Designing an antibody Fv against a pesticin immunity protein

The target is a pesticin immunity protein from Sphingosinithalassobacter, possibly a single domain of it.

Target sequence: MIAALLMLALPQDALLEETPLFDPAEVAQRLDVTSFPNSITPRREPEKSSFADYGFTQVTREGDAVALQPENGRWVFRIRLLGATGDTLRICVLDRALDGGTYFTVAPIEIAEDDDGIFRATGREITSQECR

Starting Fv: VH: QVQLQQSDAELVKPGASVKISCKASGYRRISHYIHWVKQKPEQGLEWIGYIYTQSGTTKYNEKFKGKATLTADKSSSTAYMQLNSLTSEDSAVYFCKMQRKGYWGQGTTLTVSS VL: DIVMTQSQKFMSTSLGNRVSVTCKASQNIGLMLAWFQQKPGQSPKTLIYSADLRVSGVPDRFTGSGSGTDFTLTINNVQSEDLAEYFCQQEDDGPFTFGGGTKLEIK

The two are predicted to dock like this:
Amino acid sequence: MIAALLMLALPQDALLEETPLFDPAEVAQRLDVTSFPNSITPRREPEKSSFADYGFTQVTREGDAVALQPENGRWVFRIRLLGATGDTLRICVLDRALDGGTYFTVAPIEIAEDDDGIFRATGREITSQECR
Amino acid sequence: QVQLQQSDAELVKPGASVKISCKASGYRRISHYIHWVKQKPEQGLEWIGYIYTQSGTTKYNEKFKGKATLTADKSSSTAYMQLNSLTSEDSAVYFCKMQRKGYWGQGTTLTVSS
Amino acid sequence: DIVMTQSQKFMSTSLGNRVSVTCKASQNIGLMLAWFQQKPGQSPKTLIYSADLRVSGVPDRFTGSGSGTDFTLTINNVQSEDLAEYFCQQEDDGPFTFGGGTKLEIK
Repeated sequence: MIAALLMLALPQDALLEETPLFDPAEVAQRLDVTSFPNSITPRREPEKSSFADYGFTQVTREGDAVALQPENGRWVFRIRLLGATGDTLRICVLDRALDGGTYFTVAPIEIAEDDDGIFRATGREITSQECR
Repeated sequence: QVQLQQSDAELVKPGASVKISCKASGYRRISHYIHWVKQKPEQGLEWIGYIYTQSGTTKYNEKFKGKATLTADKSSSTAYMQLNSLTSEDSAVYFCKMQRKGYWGQGTTLTVSS
Repeated sequence: DIVMTQSQKFMSTSLGNRVSVTCKASQNIGLMLAWFQQKPGQSPKTLIYSADLRVSGVPDRFTGSGSGTDFTLTINNVQSEDLAEYFCQQEDDGPFTFGGGTKLEIK
């Protein structure tokens, strides 16, 4: 129990340091998948940008990550938050064929949220020991 | 913790305008998106729009374009909603709400009466 | 616009029981669904976001579930303070629409 019950109020300065916790589902469902290289790159279409636009409509929670799959289950993207720094987020993107194909990548990317709440890759290369 | 303090209840006449404020405190980045919601007993809750307070960028529910104007003063951490050309249909409780974690203001009751 | 339907407008239960409030979206919204509690005369309070994540401080007896179009808020071991109206809201695509609400009464 915090003895900061000087009833005047909790100090506003202490509360100003609180950082919001982003949910990987929110990030995944608002990510512009055309903003970074991935398995969708060769089949990009005008005016399609989200996972849902590309048929990845089956969204499920898997531990601290979110998995996105098409209805046929032949593919999976998995998005996990690695952390935030300043105005950017770092995520771990797993991108994998599940139909017997050999495509399988795991890479960290840095993303930023625009004014419309859409996340896009910043283009800055990053590394992460927790994303491989 | 994060608080959203809204301005006091308003009693106004038809045809007038009103400006409701929403002051945020105890936050870092969470207050960058302030959403506004209308609640009438017979119609439930309606999303009005949001403002991204750092840039002033807004997004509106088409139903409220022309009725509501969202602005922000970044230096005072305050968002505003102006409602124009008021009619009795605008009588409601109006809430501001932060995006993420879902902190809500206490509400501002607007009564439009002749 | 995405229509959010809460088919039960009223529910009545006894202390200690388990109740389930349902919400159906007119299109697939993934996990982008929040649940709110509103007690009489108060502003809404967020209980659940992203379908199944409890906001800090919300009792474990509140559980969210579902994805896609069908979502459920389950209240186990109902307490007297759970007398409230419960709303869902989709946060996938604007306008971010609400369900019509479900009023929970406790006998």

The site spans the target's loop and helix from Pro20 to Arg30, a strand carrying Thr57 to Arg61, and an acidic stretch from Glu113 to Asp116. Every structure and binding outcome here comes from computation, not experiment.

Binder residues are marked VH or VL and numbered sequentially along each chain; unmarked residues belong to the target. Each step mutates the template, meaning the best design so far.

Step 1. Problem: A variant has arginine in place of VH Tyr33, tyrosine in place of VL Gly30, arginine in place of VL Ser50 and glutamate in place of VL Asp52. Would dropping it mean missing a better predicted binder? Solution: No, predicted binding declines sharply, with no reliable pose. In the template, VH Tyr33 packs against Glu113 and Asp115, while VL Ser50 and VL Asp52 hold Arg61. Arginine beside Arg61 could be repelled, but no single mutation can be blamed.

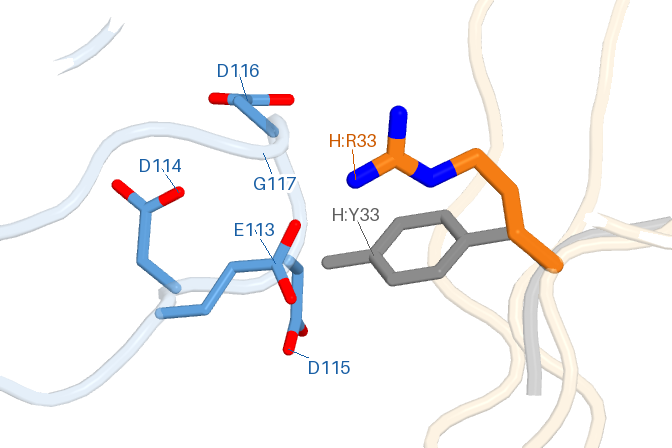
Arginine (orange) in place of VH Tyr33 (gray), laid onto the template's pose near target Glu113 to Gly117 (blue). Here and below, any dashes link polar atoms that lie close in one sampled model; only those that persist from model to model count as bonds in the text.

Step 2. Problem: Are tryptophan in place of VH Tyr50 and aspartate in place of VH Tyr103 likely to hurt the interaction? Solution: Yes, the prediction is much worse. The tryptophan packs against Asp116, which the tyrosine only grazes, and neither residue at VH 103 steadily touches the target. These contacts do not explain the loss.

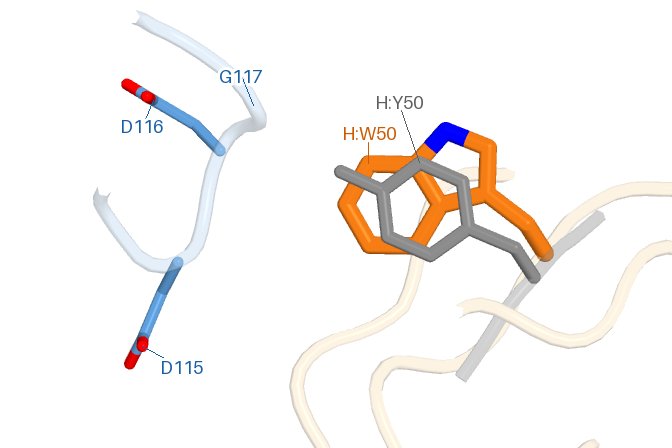
Tryptophan in place of VH Tyr50, with Asp115, Asp116 and Gly117.

Step 3. Problem: With glutamate in place of VH Thr57, serine in place of VL Asn28, isoleucine in place of VL Met32 and tryptophan in place of VL Leu53, is the Fv expected to bind less well? Solution: Yes, far less well in the model, and its placement is uncertain. All four original residues contact the target. One possible cause is the negative charge replacing VH Thr57, a hydrogen-bond partner of Asp115.

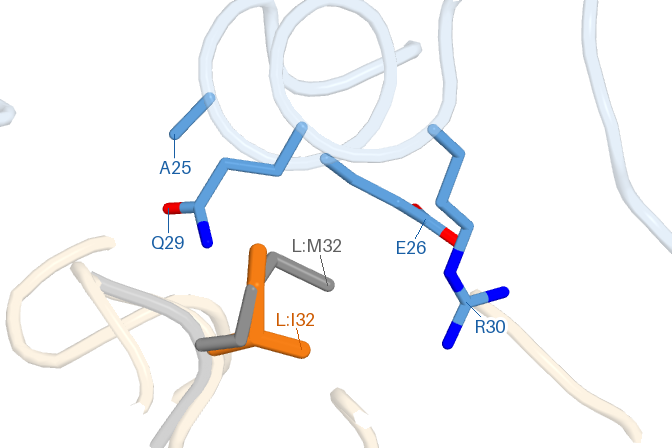
Isoleucine in place of VL Met32, with Ala25, Glu26, Gln29 and Arg30.

Step 4. Problem: Does predicted binding tighten with tryptophan in place of both VH Arg28 and VH Tyr33, leucine in place of VH Ile30 and histidine in place of VL Leu31? Solution: No, computed binding is much weaker, and no dependable pose emerges. The mutations remove VH Arg28's salt bridge to Glu17 and alter two packing residues, so the cause stays open.

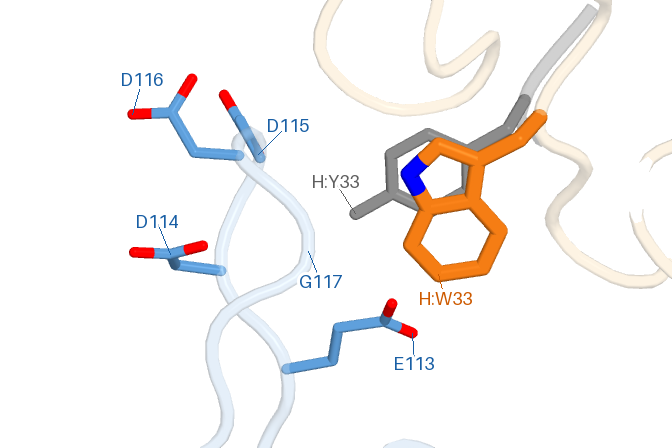
Tryptophan in place of VH Tyr33, laid onto the template's pose near Glu113 to Gly117.

Step 5. Problem: Would setting aside tryptophan in place of VL Leu31 cost us a better modelled binder? Solution: No, predicted binding falls steeply and the model cannot settle on a pose. The leucine packs against Ala25, Val59 and Thr60, and its backbone hydrogen-bonds to Gln29. This lone mutation suggests that the space suits a compact aliphatic chain and cannot take a large ring.

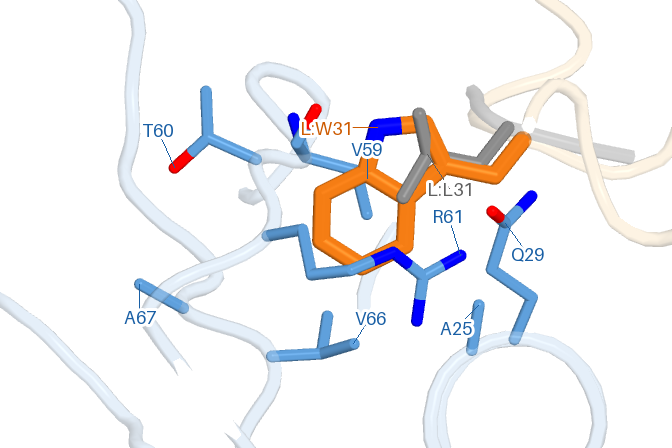
Tryptophan in place of VL Leu31, laid onto the template's pose near Ala25, Gln29 and Val59 to Arg61.

Step 6. Problem: Is threonine in place of VL Ser50 likely to hurt the interaction? Solution: No, predicted binding stays about the same, and the template is unchanged. Threonine keeps the hydrogen bonds to Asp23 and Arg61, adds another to Arg61, and packs against Asp23 and Ala25. Either small hydroxyl residue seems to serve; extra contacts need not bring a gain.

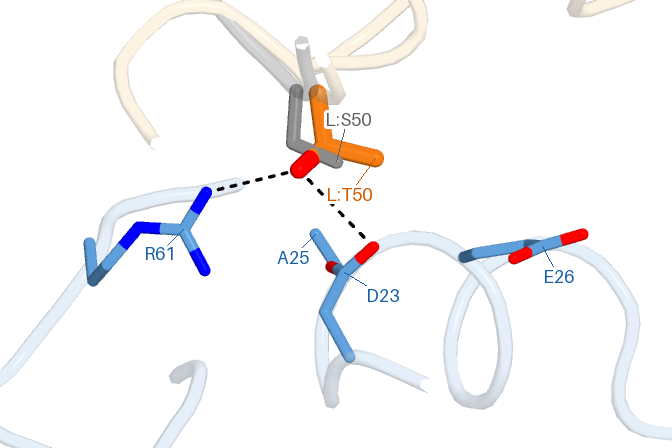
Threonine in place of VL Ser50, with Asp23, Ala25, Glu26 and Arg61.

Step 7. Problem: Do leucine in place of VH Ile30 and glutamine in place of VL Gly30 weaken computed binding? Solution: Yes, greatly by the prediction, which offers no trustworthy pose. VH Ile30 has no steady target contact, and VL Gly30 only brushes Gln29 and Val59. The glycine may leave needed room or permit a particular backbone turn, though neither mutation is tested alone.

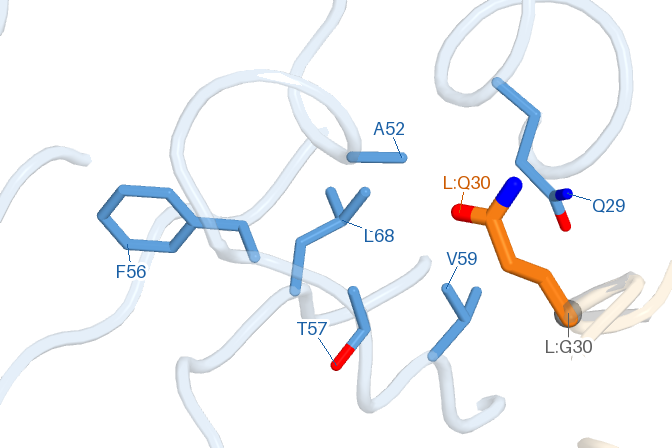
Glutamine in place of VL Gly30, laid onto the template's pose near Gln29, Thr57 and Val59.

Step 8. Problem: Is the Fv predicted to bind more tightly with valine in place of VH Gly26, tyrosine in place of VL Leu31, glutamine in place of VL Leu53 and asparagine in place of VL Asp92? Solution: No, modelled binding is far weaker, without a convincing pose. A ring again replaces the leucine that packs between Ala25 and Val59. That fits step 5, although the other mutations may contribute.

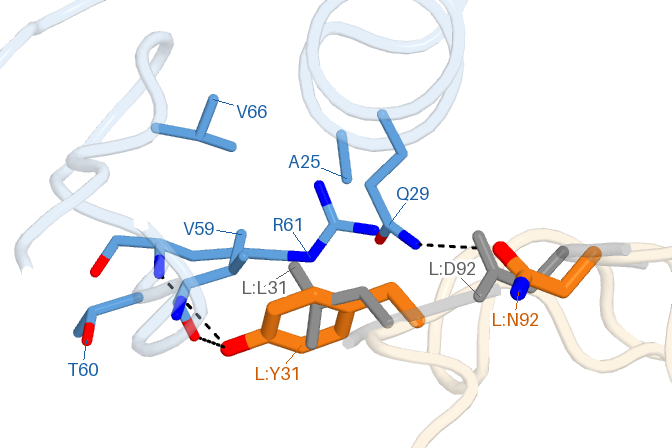
Tyrosine in place of VL Leu31 and asparagine in place of VL Asp92, with Ala25, Gln29 and Val59 to Arg61.

Step 9. Problem: If we drop serine in place of VL Glu91, do we miss a better predicted binder? Solution: Yes, it is predicted to bind better and becomes the template. Both residues hydrogen-bond to Arg30 through their backbone. VL Met32 gains packing on Ala25 and VL Asp92 a backbone bond to Arg30, while some contacts disappear, including VH Arg28's salt bridge. Shedding bulk and negative charge may help the loop settle against this helix.

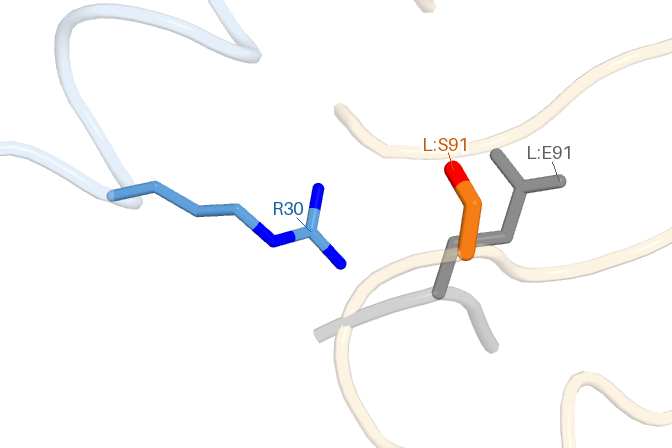
Serine in place of VL Glu91, with Arg30.

Step 10. Problem: Should we expect tryptophan in place of VH His32 to harm the interaction? Solution: No, computed binding is about level, so the template stands. The histidine has no steady contact, whereas tryptophan packs against Pro20. Rings often sit well on proline, but this contact appears to add little.

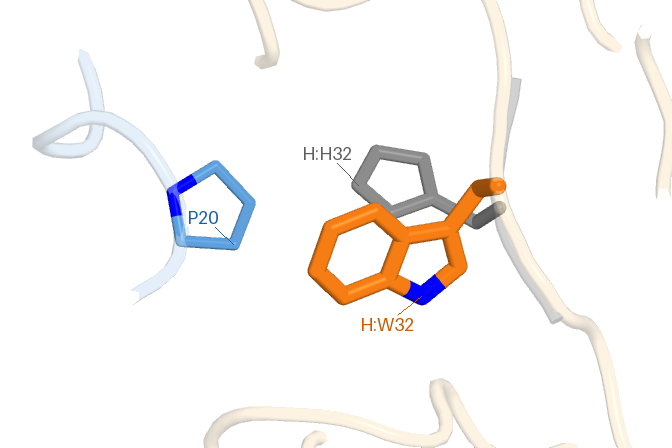
Tryptophan in place of VH His32, with Pro20.

Step 11. Problem: Is the variant with tyrosine in place of VL Ile29 expected to bind less well than the template? Solution: Yes, predicted binding is much poorer and the pose is unresolved. The isoleucine meets the target only through a backbone hydrogen bond to Gln29. Its side chain probably supports the CDR-L1 loop from within, where tyrosine could distort it.

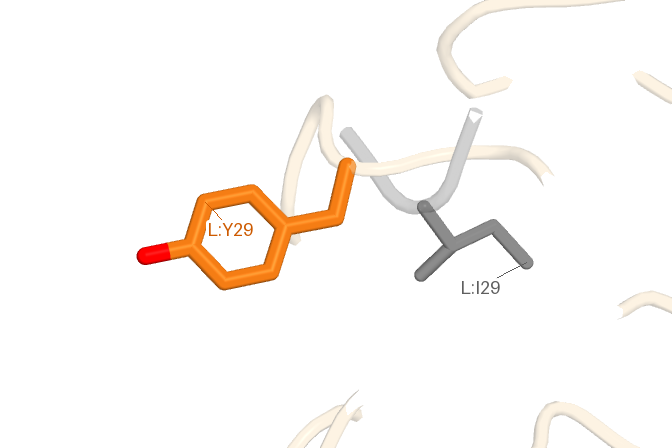
Tyrosine in place of VL Ile29, laid onto the template's pose, with no target residue close enough to draw.

Step 12. Problem: Do tyrosine in place of VH Arg29 and phenylalanine in place of VL Val55 tighten modelled binding? Solution: Yes, the prediction improves, and both carry forward. The tyrosine, like the arginine, only skims the target near Pro20. The phenylalanine packs against Leu21, where valine has no steady contact, and VH Lys101 gains a bond to Thr19's backbone. Covering nonpolar Leu21 may help, but the two effects cannot be separated.

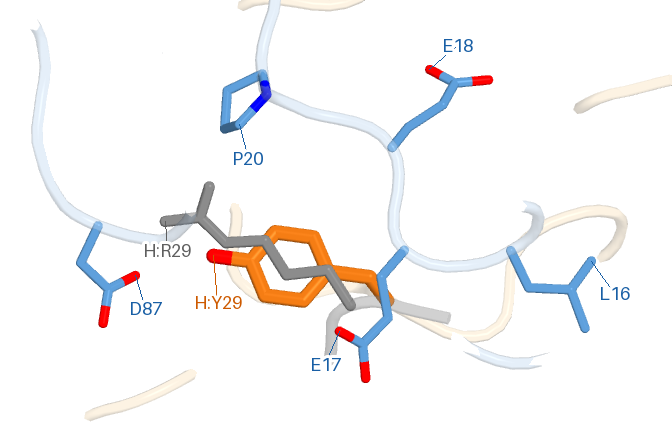
Tyrosine in place of VH Arg29, with Leu16, Glu17, Glu18, Pro20 and Asp87.

Step 13. Problem: Would discarding the variant with phenylalanine in place of VH Tyr33 and arginine in place of VH Tyr52 mean missing a better predicted binder? Solution: Yes, modelled binding improves, making this the template. Phenylalanine gives up the tyrosine's hydrogen bonds but packs against Glu113 and Asp115. Arginine keeps VH Tyr52's packing on Asp115, adds a salt bridge to it, and hydrogen-bonds to the backbone of Glu113 and Asp114. Positive charge suits this acidic stretch, though the gain belongs to the pair.

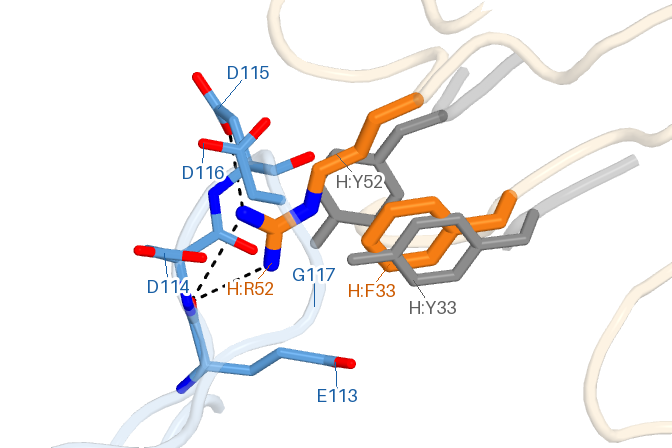
Phenylalanine in place of VH Tyr33 and arginine in place of VH Tyr52, with Glu113 to Gly117.

Step 14. Problem: Is the interaction likely to suffer with lysine in place of both VH Ser31 and VH Arg100, histidine in place of VH Phe33 and tryptophan in place of VL Leu53? Solution: Yes, predicted binding is worse. The pose shifts, and VH Lys100 keeps the salt bridges to Glu26 and Glu113 but loses the arginine's packing on Leu21 and Phe22. The histidine hardly reaches Glu113, and the tryptophan trades Arg61 for Pro20 and Pro24. Lost packing is a plausible cause.

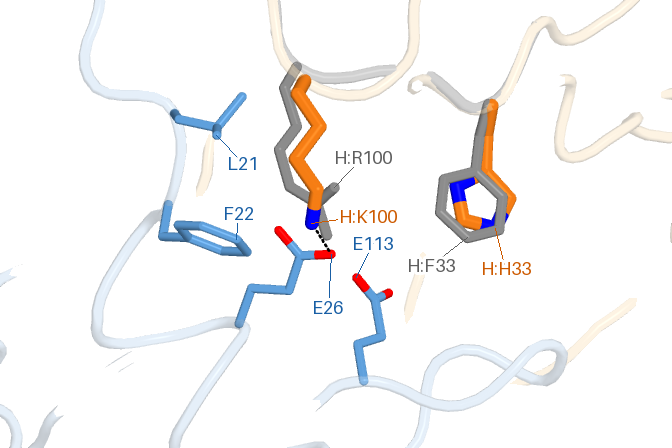
Lysine in place of VH Arg100 and histidine in place of VH Phe33, with the template laid onto the new pose near Leu21, Phe22, Glu26 and Glu113.

Step 15. Problem: Does alanine in place of VH Thr57 weaken computed binding? Solution: No, the variant is expected to bind about as well, and the template stays. Alanine loses the hydrogen bond to Asp115 but still packs there, while VH Tyr50 gains a bond to Asp115's backbone. The threonine's hydroxyl looks dispensable.

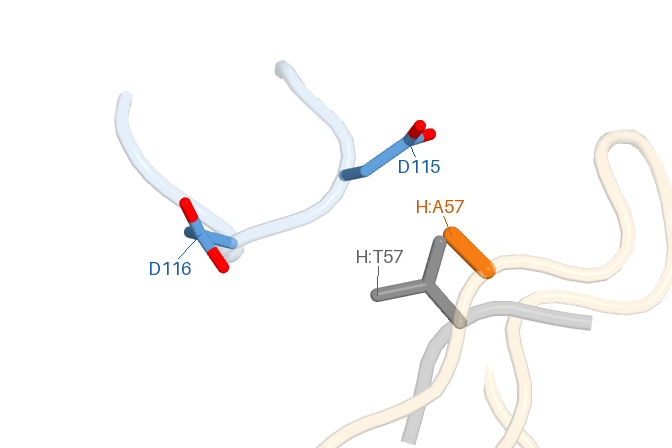
Alanine in place of VH Thr57, with Asp115 and Asp116.

Step 16. Problem: Does predicted binding tighten with alanine in place of VH Thr57, proline in place of VH Lys101, and leucine in place of both VL Met32 and VL Asp92? Solution: Yes, computed binding is tighter, and all four enter the template. Proline packs against Leu21, whereas the lysine only grazes Thr19 and Pro20. VL Leu32 adds Ala25 to the methionine's packing on Glu26 and Gln29. VL Leu92 loses a hydrogen bond to Gln29 but keeps the backbone bond to Arg30. Since alanine alone changes little, the gain probably involves the other three, perhaps through nonpolar packing.

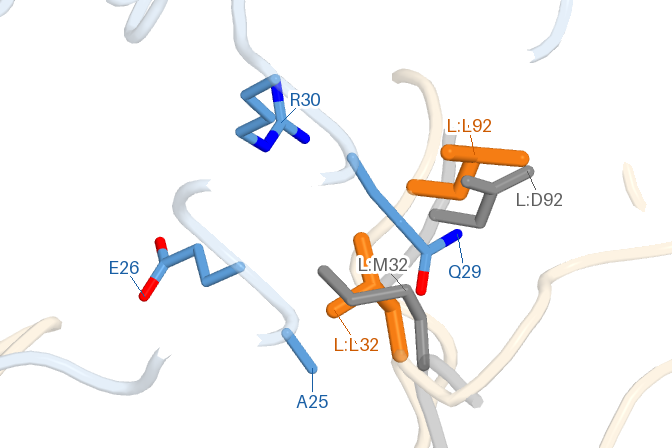
Leucine in place of both VL Met32 and VL Asp92, with Ala25, Glu26, Gln29 and Arg30.

Step 17. Problem: Would leaving out valine in place of VL Leu92 mean missing a better modelled binder? Solution: No, predicted binding is about the same, so leucine stays. Valine loses the backbone bond to Arg30 and only lightly touches Gln29 and Arg30, suggesting that this bond contributes little.

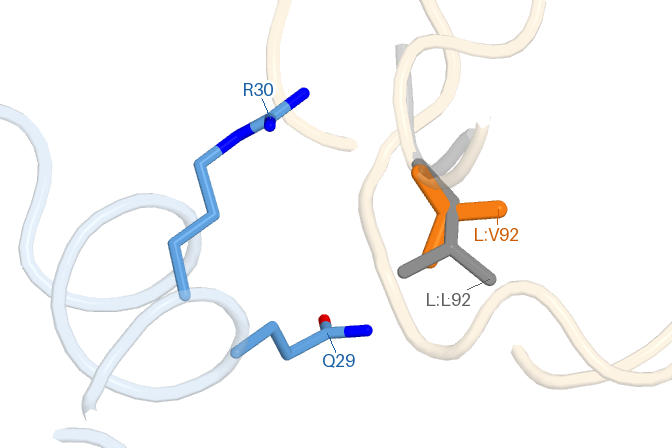
Valine in place of VL Leu92, with Gln29 and Arg30.

The best design is the template from step 16. It carries the mutations of steps 9, 12, 13 and 16, has a confidently modelled interface, and is predicted to bind far better than the starting Fv.

Final Fv: VH: QVQLQQSDAELVKPGASVKISCKASGYRYISHFIHWVKQKPEQGLEWIGYIRTQSGATKYNEKFKGKATLTADKSSSTAYMQLNSLTSEDSAVYFCKMQRPGYWGQGTTLTVSS VL: DIVMTQSQKFMSTSLGNRVSVTCKASQNIGLLLAWFQQKPGQSPKTLIYSADLRFSGVPDRFTGSGSGTDFTLTINNVQSEDLAEYFCQQSLDGPFTFGGGTKLEIK

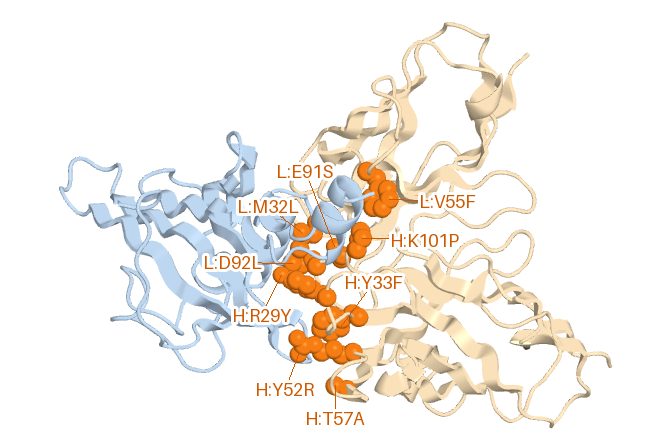
The final complex, with the target pale blue, the binder pale orange and side chains that differ from the start as orange spheres.

The predictions favor positive charge toward the target's acidic residues: VH Arg52 at Asp115, and VH Arg100 bridging Glu26 and Glu113, with VH Phe33 packed against the acidic stretch. They favor nonpolar cover for the Leu21 and Phe22 patch, supplied by VH Tyr29, VH Pro101 and the stem of VH Arg100. Several of these preferences rest on combined mutations.

Along the helix and strand, the models favor leucine at VL 31 and VL 32, a small hydroxyl at VL 50 for Asp23, aspartate at VL 52 for Arg61, and serine over glutamate at VL 91. VH 57 and VL 92 tolerate some variation. The clearest things to avoid are large rings at VL 29 and VL 31; replacing VL Gly30 or putting an acid at VH 57 also looks risky, on weaker evidence.